# Reshaping a helical minibinder against a bacterial ATP-binding protein

The starting design is a minibinder of 72 residues that lays two helices against a bacterial ATP-binding protein. All structures and binding effects described here come from computed models of the complex, and none has been measured.

Target sequence: MPATLNVIFGPCGAGKTTYAHALARRENAVPFVLDEWGARLFGPDVSGPIEFGWMLERMARCNALIWSTASAVLTAGTSVVLDIGAMRRADRERVRQMAEAEGWSLKWHFVDAPQEVRRARVASRNTAKGETFVMEVTPEMFELLEGVYEAPTPAELEGAVLNVSDHGGSAAPGEALAEALN

Starting binder sequence: SEELREIIRKRIAELKGFIKVAKRKLSKVPKPGAPGNTGPVGAENAEERKSLTSLIKSYQKKIDVLEEELAQ

The two are predicted to dock like this:
Amino acid sequence: MPATLNVIFGPCGAGKTTYAHALARRENAVPFVLDEWGARLFGPDVSGPIEFGWMLERMARCNALIWSTASAVLTAGTSVVLDIGAMRRADRERVRQMAEAEGWSLKWHFVDAPQEVRRARVASRNTAKGETFVMEVTPEMFELLEGVYEAPTPAELEGAVLNVSDHGGSAAPGEALAEALN
Amino acid sequence: SEELREIIRKRIAELKGFIKVAKRKLSKVPKPGAPGNTGPVGAENAEERKSLTSLIKSYQKKIDVLEEELAQ
């Protein structure tokens, strides 16, 4: 079978990283998880609150190297799994265009969960700092990332493998409306 | 405001479109007990059914919230 470019997308805290590693094991593919690269490369240098612009610049560097390396793996005939954000629709369209130009078999994976579940996961991960901890996401960072995230279009949804949780608690009225509009 | 209400209406229409897509995908997933729907294939189909069902429920909840807001 031809090598597959698997790309994961979804909002912050949805479980994308866990899904990515499980998928890579199942498909005998090489995983690339942007947050893990960022944490391992730059985490030791962090001594206080992370400024958003500083983080974005480092994530951009990691993303570029991930793409270069993943491209080489695909060309060698091995499948990959990318968990690289892909939060905006324009970013996902760029990936589609690149895969078409390179002749790669592209498969999207949409991972989602209700916002209150995702917010709780991020908060729990920050305090526990267990074996899967990659980088602290402050409440302020979570909200910034929520503002960047764009849900799938109908076309994207039609073509994607779906991993969607339906766990949801009651949200405050203002939060429920904002979540519904997102 | 009327601007907010129009944003809400547009979002409701979009969510209904997503639900329509999800239901169409769900109708194509082999049902429990169908021929060949066992072992690893059966497990994959069951997971897809679960994900599609969850997506439909999640988006319907969003629609319900938005429709309630419009009714006020």
């Amino acid at each position: 079978m031809p090598a597959t470019l698997n790309v994961i997308f979804g909002p912050c805290g949805a479980g994308k990283t866990t899904y990515a590693h499980a998928l890579a094991r199942r498909e005998n593919a090489v995983p690339f998880v942007l947050d893990e690269w960022g944490a391992r490369l730059f985490g030791p240098d962090v001594s206080g609150p992370i400024e958003f612009g500083w983080m974005l610049e480092r994530m951009a560097r990691c993303n570029a190297l991930i793409w270069s390396t993943a491209s080489a793996v695909l060309t060698a005939g091995t499948s990959v799994v990318l968990d690289i954000g892909a939060m905006r629709r324009a970013d996902r369209e760029r990936v589609r265009q690149m895969a078409e130009a390179e002749g790669w078999s592209l498969k999207w994976h949409f991972v989602d969960a209700p916002q209150e579940v995702r917010r709780a996961r991020v908060a729990s991960r920050n305090t526990a700092k267990g074996e899967t901890f990659v980088m602290e996401v402050t409440p302020e960072m979570f909200e910034l990332l929520e503002g960047v995230y764009e849900a799938p279009t109908p076309a994207e949804l039609e073509g994607a493998v779906l991993n969607v949780s339906d766990h949801g608690g009651s949200a405050a009225p203002g939060e429920a409306l904002a979540e519904a509009l997102n | 405001s009327e601007e907010l209400r129009e944003i809400i209406r547009k979002r409701i229409a979009e969510l209904k479109g997503f639900i329509k897509v999800a239901k169409r995908k769900l109708s194509k997933v082999p049902k429990p007990g169908a021929p060949g729907n066992t072992g690893p294939v059966g497990a994959e189909n069951a997971e897809e059914r679960k994900s599609l069902t969850s997506l439909i429920k999640s988006y319907q909840k969003k629609i319900d919230v938005l429709e309630e807001e419009l009714a006020q």

On the binder's first helix, Phe18 and Val21 rest on the target around Pro154 and Leu157. Arg24 forms a salt bridge with target Glu158, and Lys25 hydrogen bonds to the nearby backbone. On the second helix, Ser51, Leu52, Ser54 and Leu55 follow the target strand that carries Leu162 and Val164. Farther along, Lys62, Val65, Leu66 and Glu69 meet a target helix bearing Leu177, Ala180 and Leu181.

Each candidate is made from the best design so far and compared with it. Throughout, residues numbered 89 or higher belong to the target, and the rest to the binder.

## Candidate 1: Ser58Asn

In summary, Ser58Asn is predicted to be a neutral change. Ser58, on the second helix, has no consistent contact with the target. The longer asparagine hydrogen bonds to the backbone of Ser165 and lies against Asp166, but these contacts bring no clear benefit here. The starting design is kept.

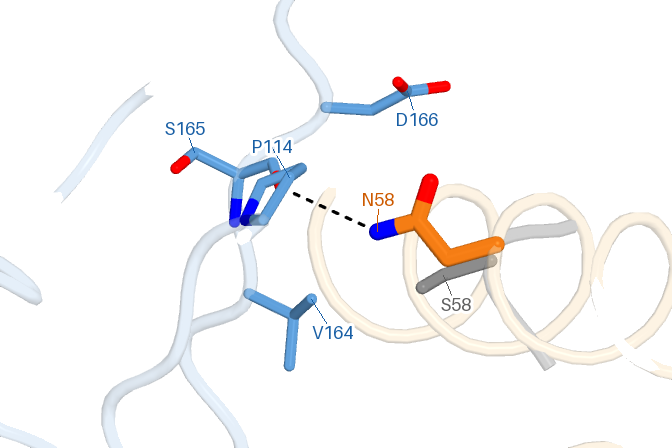
Ser58Asn near target Ser165 and Asp166, with the old side chain in gray, the new one in orange and target residues in blue. Dashes in these pictures mark polar contacts in a single prediction; some don't hold up in repeat predictions, and the text doesn't count them.

## Candidate 2: Phe18Leu

According to the models, Phe18Leu appears to boost binding greatly. The phenylalanine on the first helix lies across target Pro152, Thr153, Pro154 and Leu157. Leucine gives up Pro152 and keeps the others, while binder Ser51 gains packing against Val164.

A smaller hydrophobic side chain may let the helices settle more comfortably than a rigid aromatic ring allows. This candidate becomes the best design so far.

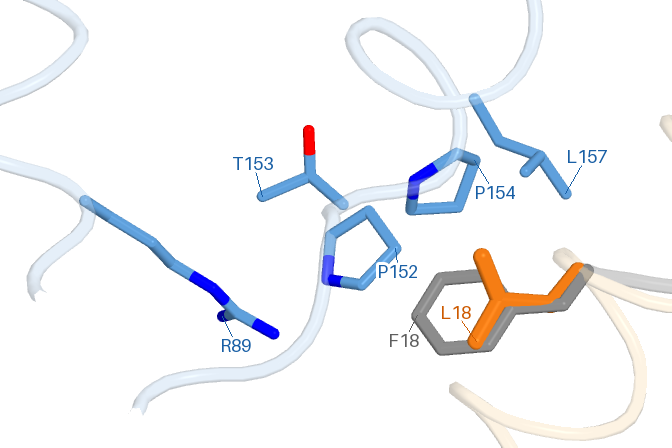
Phe18Leu beside target Pro152, Thr153, Pro154 and Leu157.

## Candidate 3: Leu4Val/Leu18Lys/Leu66Ile

When introduced into this binder, Leu4Val/Leu18Lys/Leu66Ile severely impairs predicted binding. Beforehand, Leu4 grazes target Leu181, Leu66 packs against Ala180 and Leu181, and Leu18 covers Thr153, Pro154 and Leu157. The variant cannot be placed reliably on the target, so its contacts are unknown.

Lysine brings a charge to a largely nonpolar patch, and valine and isoleucine suit helices less well than leucine does. Any of these could contribute, and all are discarded.

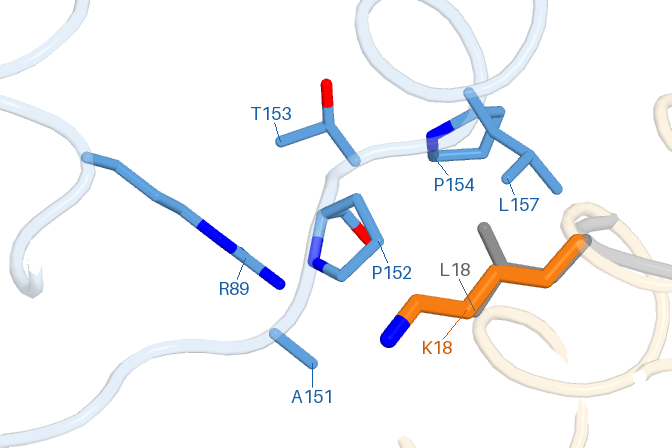
Leu18Lys near target Thr153, Pro154 and Leu157, with the variant overlaid on the earlier design's pose.

## Candidate 4: Leu4Phe/Lys25Arg/Ser51Asn

In the Leu4Phe/Lys25Arg/Ser51Asn mutant, predicted binding is enhanced. Phe4 packs against target Leu181, which leucine only brushed. Arg25 keeps the hydrogen bonds that Lys25 makes to the backbone of Glu158 and Ala160 in the preceding design, adds one to Leu157, and leans on Leu162. Asn51 bonds to the backbone of both Leu162 and Val164, where serine reached only Val164.

Arginine's broad guanidinium group can serve several carbonyls at once, and asparagine's amide can both donate and accept along a strand. The gain cannot be assigned to any one change, and all three are carried forward.

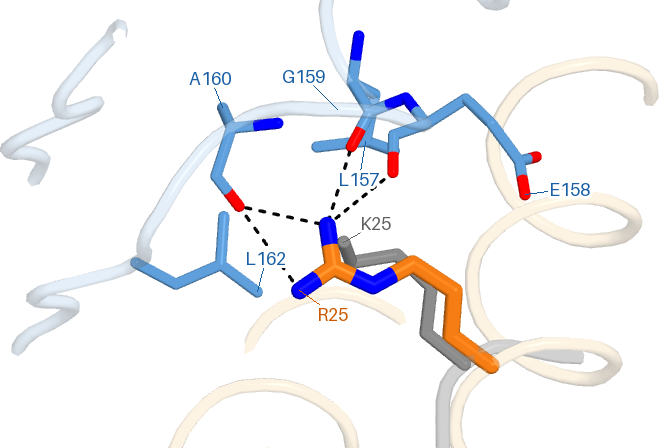
Lys25Arg beside target Leu157, Glu158, Ala160 and Leu162.

## Candidate 5: Leu15Lys/Arg25Gln/Asn51Asp

Should Leu15Lys/Arg25Gln/Asn51Asp be adopted, the target is expected to be held much more weakly. Lys15 gains a hydrogen bond to the backbone of target Ala180, while binder Arg11 loses its own. Gln25 still bonds to Glu158 and Ala160 but gives up the bond to Leu157 and arginine's packing. Asp51 hardly reaches the strand.

Aspartate's charged side chain cannot donate a hydrogen bond to a carbonyl, which may explain its withdrawal, though the blame could be shared. The changes are dropped.

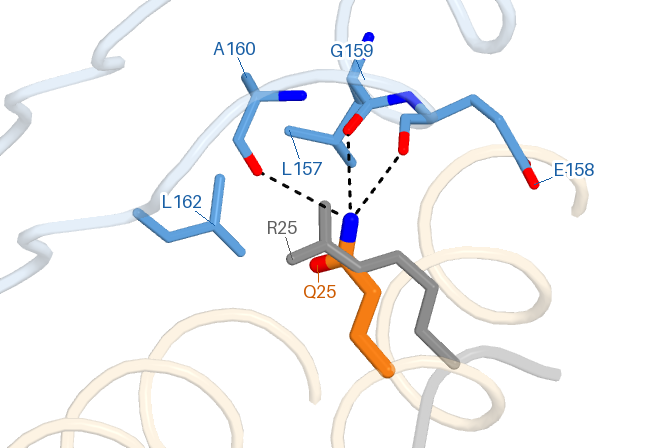
Arg25Gln beside target Leu157, Glu158, Ala160 and Leu162.

## Candidate 6: Pro40Glu

Pro40Glu comes out as a neutral change in the prediction. Neither proline nor glutamate makes lasting contact with the target from this position in the second helix. A charge away from the interface can probably stay in water at little cost. Pro40 remains.

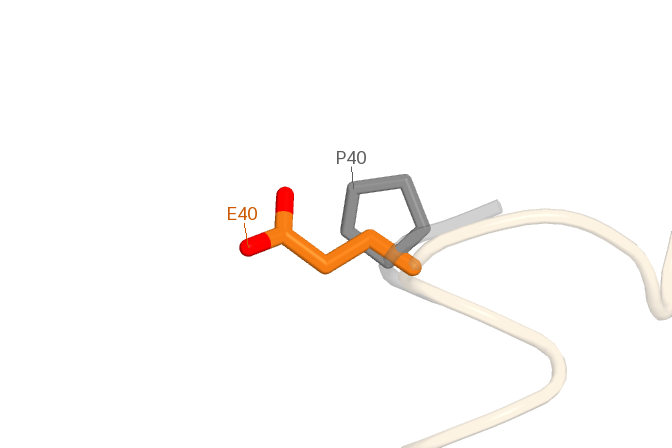
Pro40Glu, with no target residue close enough to be drawn.

## Candidate 7: Leu18Glu

The models suggest that Leu18Glu badly compromises binding. Glutamate touches the same target residues as leucine: Thr153, Pro154 and Leu157. Elsewhere, Arg25 slips off Leu162, Asn51 stops packing on Val164, and Ser54 loses its hydrogen bond to Asp166.

Similar contacts can hide very different chemistry. A carboxylate pressed against proline and leucine gives up water without finding a good polar partner, which is the likely penalty. Leu18 stays.

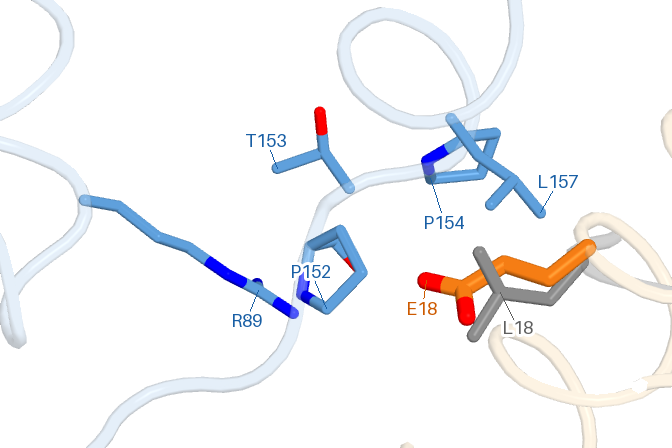
Leu18Glu beside target Thr153, Pro154 and Leu157.

## Candidate 8: Val21Glu

Placed in this binder, Val21Glu sharply impairs modelled binding. Valine sits against target Pro154, Leu157 and Glu158. Glutamate keeps these neighbors but brings its negative charge close to that of Glu158, and the bond from Ser54 to Asp166 disappears. Repulsion probably adds to the cost of putting a longer, charged group in a nonpolar site. The change is rejected.

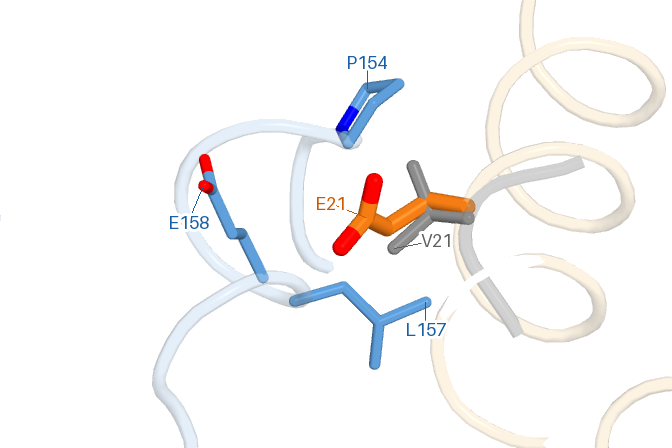
Val21Glu beside target Pro154, Leu157 and Glu158.

## Candidate 9: Val21Leu/Leu55Ile/Lys62Leu

For the Val21Leu/Leu55Ile/Lys62Leu mutant, computed binding is greatly diminished. The changes touch three parts of the interface: Val21 by target Pro154, Leu55 on Leu162 and Val164, and Lys62 against Glu179 and Ala180. No dependable bound arrangement emerges, so the loss cannot be traced to a particular contact. Hydrophobic replacements are evidently not automatically safe, and none is kept.

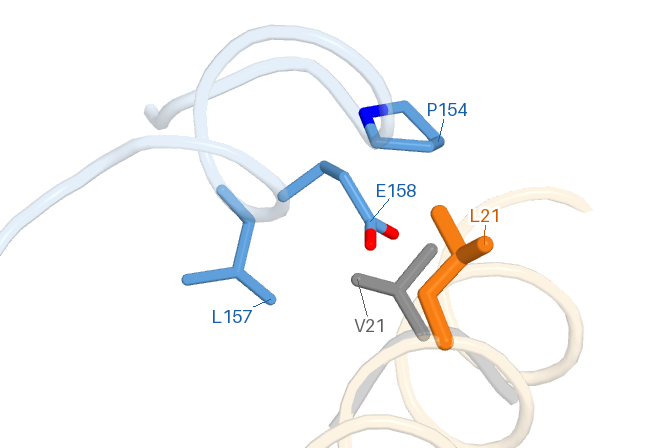
Val21Leu near target Pro154, Leu157 and Glu158, with the variant overlaid on the earlier design's pose.

## Candidate 10: Val21Ala

With Val21Ala in place, the target is predicted to be held more weakly. Alanine still meets Pro154 and Glu158 but no longer reaches Leu157. Binder Arg11 also loses its hydrogen bond to the backbone of Leu181. Removing valine's methyl branches probably leaves the site underfilled, a milder fault than the one glutamate introduces. Val21 is retained.

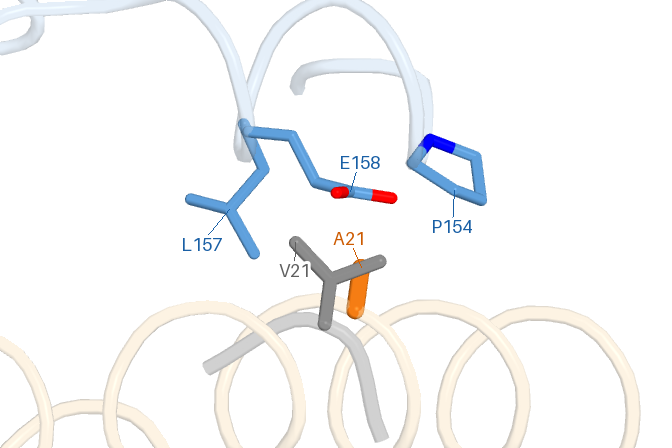
Val21Ala beside target Pro154, Leu157 and Glu158.

## Candidate 11: Leu18Met/Arg24Lys/Leu55Tyr

Taken together, Leu18Met/Arg24Lys/Leu55Tyr is a major predicted setback. It alters the leucine on the Pro154 patch, the arginine paired with target Glu158, and the leucine lying on Leu162 and Val164. The model finds no convincing placement for the variant.

Methionine preserves hydrophobicity and lysine preserves charge, so the bulky tyrosine is a reasonable suspect, but its effect is not isolated. The best design so far stands.

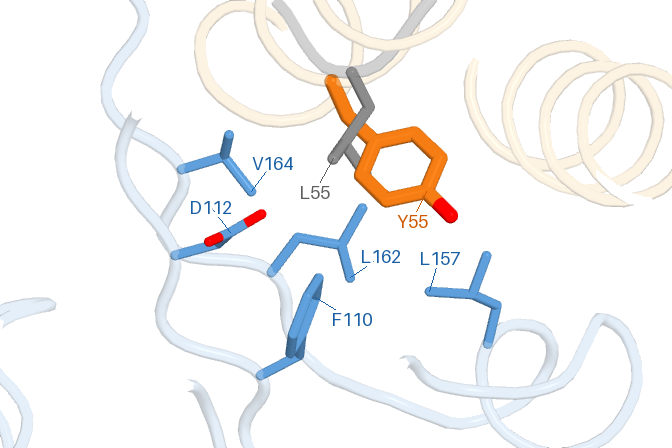
Leu55Tyr among target Phe110, Asp112, Leu157, Leu162 and Val164.

## Candidate 12: Arg25Ser

By the calculations, Arg25Ser appears to compromise binding severely. Arginine bonds to the backbone of target Leu157, Glu158 and Ala160 and packs against Glu158 and Leu162. Serine maintains none of these contacts, and Arg11 loses its bond to Leu181 as well.

This single change shows that the position matters. Carbonyls at the end of a helix welcome a positive hydrogen-bond donor, and serine is uncharged and probably too short to reach them. Arg25 stays.

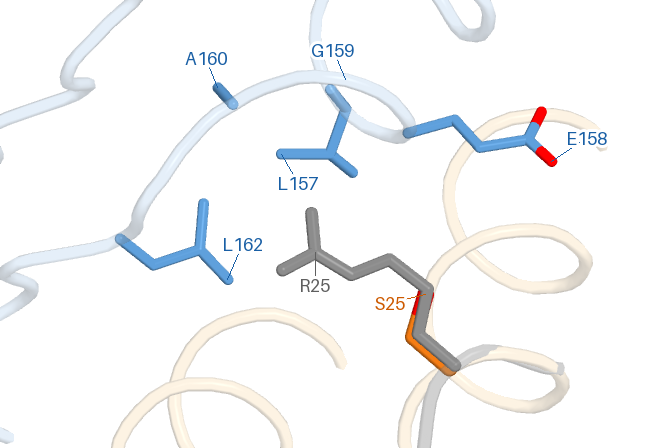
Arg25Ser beside target Leu157, Glu158, Ala160 and Leu162.

## Candidate 13: Val21Leu

When introduced on its own, Val21Leu strongly impairs predicted binding. Leucine keeps valine's contacts with target Pro154, Leu157 and Glu158. Binder Leu55 gains contact with Leu157, but Leu18 leaves Thr153, Asn51 stops packing on Val164, and Arg11 loses its bond to Leu181.

These scattered shifts suggest that the longer side chain nudges the binder out of place. With alanine apparently too small and leucine too large, valine is kept. This change alone could also account for the result of candidate 9.

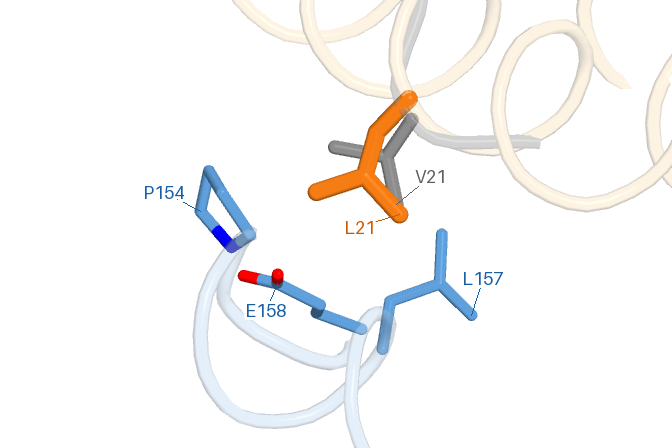
Val21Leu beside target Pro154, Leu157 and Glu158.

## Candidate 14: Asn51Tyr

In the Asn51Tyr mutant, modelled binding is preserved. Tyrosine gives up asparagine's backbone hydrogen bonds and lies along target Leu162, Asn163 and Val164, while binder Ser58 comes to touch His167. Broader packing may compensate for the missing bonds. With no clear gain, Asn51 remains.

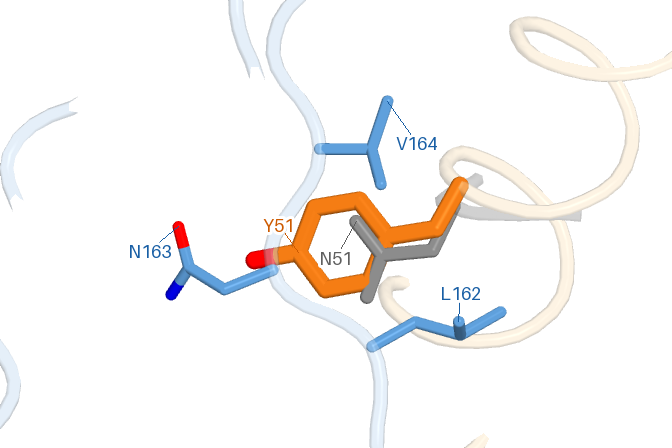
Asn51Tyr along target Leu162, Asn163 and Val164.

## Candidate 15: Ser58Asn

If Ser58Asn is adopted in the present design, the target is expected to be held more tightly. Where serine has no stable contact, asparagine again bonds to the backbone of Ser165, and this time it packs against Pro114. Leu55 shifts from Leu162 to Leu157, and Leu18 and Asn51 lose their packing on Thr153 and Val164, respectively.

The same change was neutral in candidate 1. The intervening changes may have positioned the second helix so that the amide fits better, a reminder that an effect depends on its background. Asn58 is carried forward.

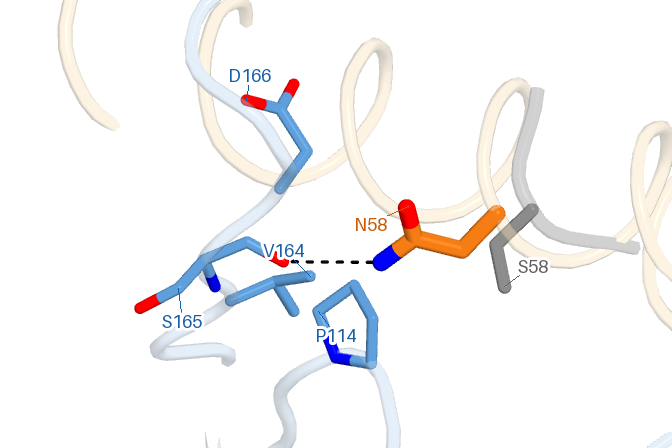
Ser58Asn near target Pro114, Val164, Ser165 and Asp166.

## Candidate 16: Arg25Lys/Asn58Ser/Glu69Tyr

Overall, Arg25Lys/Asn58Ser/Glu69Tyr is a large setback for predicted binding. Of arginine's contacts, Lys25 retains only the hydrogen bond to the backbone of target Glu158. Ser58 loses both Pro114 and Ser165, while Tyr69 packs on Leu177 just as glutamate did.

The lost contacts point to the two reversions, although tyrosine cannot be cleared. All three changes are set aside.

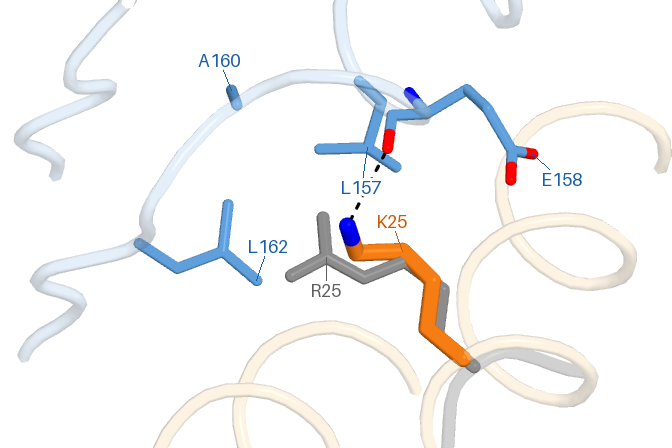
Arg25Lys beside target Leu157, Glu158, Ala160 and Leu162.

## Candidate 17: Asn58Ser/Lys61Phe/Lys62Arg

In the models, Asn58Ser/Lys61Phe/Lys62Arg appears to weaken binding. Arg62 keeps lysine's packing on target Ala180 and adds a salt bridge with Glu179. Phe61, like the lysine before it, only skims the target. Ser58 again loses asparagine's contacts, and Ser54 loses its packing on Val164 and its bond to Asp166.

The new salt bridge apparently does not make up for the looser hold along the strand. The changes are not kept.

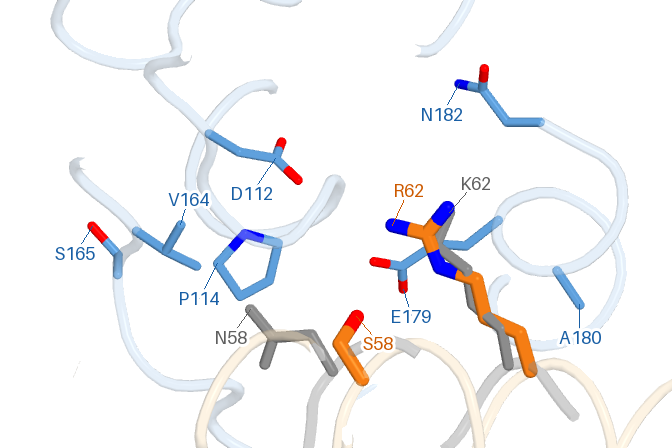
Lys62Arg and Asn58Ser near target Pro114, Ser165, Glu179 and Ala180.

## Candidate 18: Ser54Phe

Introducing Ser54Phe has no clear effect on computed binding. Phenylalanine keeps serine's packing against target Val164 and Asp166 but cannot hydrogen bond to the aspartate. Binder Asn51 regains packing on Val164. The lost bond and the added nonpolar surface may roughly cancel, and Ser54 is retained.

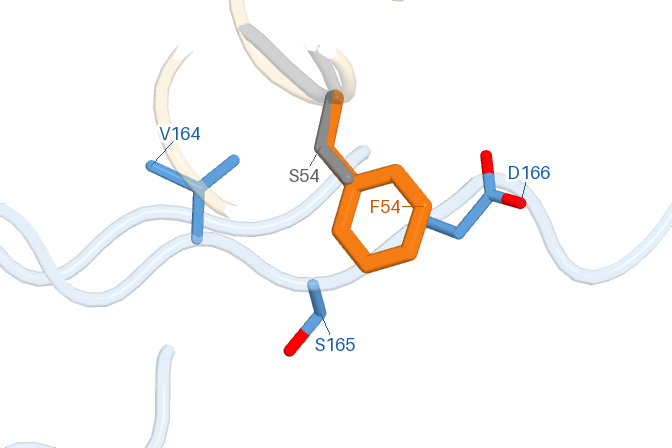
Ser54Phe beside target Val164, Ser165 and Asp166.

## What this target favors

The best design overall is candidate 15, which carries Leu4Phe/Phe18Leu/Lys25Arg/Ser51Asn/Ser58Asn. Its interface is modelled with confidence, and it is predicted to bind far better than the starting design.

Final binder sequence: SEEFREIIRKRIAELKGLIKVAKRRLSKVPKPGAPGNTGPVGAENAEERKNLTSLIKNYQKKIDVLEEELAQ

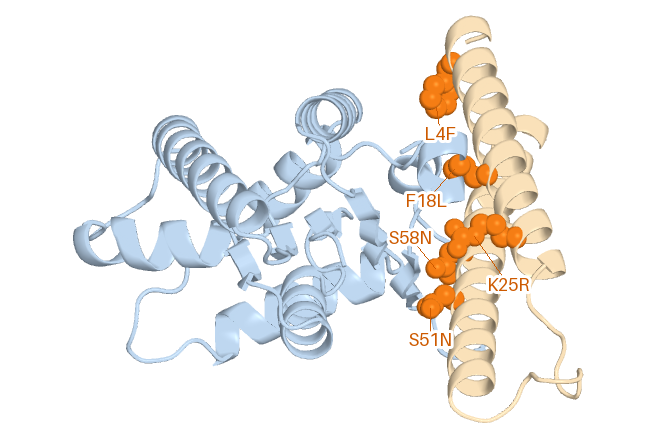
The final complex, with the target in pale blue, the binder in pale orange and side chains that differ from the start as orange spheres.

On the first helix, the predictions favor closely fitted aliphatic side chains against target Pro154 and Leu157: leucine at binder position 18 and valine at 21. Beside them, they favor arginine at 25, a long, positive donor for the backbone of Leu157, Glu158 and Ala160. Arg24 supplies the salt bridge to Glu158.

On the second helix, they favor asparagine at 58, reaching target Ser165 and Pro114 once the other changes are in place. Leu52 and Leu55 provide nonpolar packing along the strand, while positions 51 and 54 accept either a small hydrogen-bonding side chain or an aromatic one. Phe4, Arg11, Val65 and Leu66 cover the target around Ala180 and Leu181, though their individual contributions are untested.

The predictions argue against glutamate at 18 or 21, a return to phenylalanine at 18, a smaller or larger side chain at 21, and a short one at 25. More tentatively, since the evidence comes from combined changes, they discourage aspartate at 51 and replacing Leu55.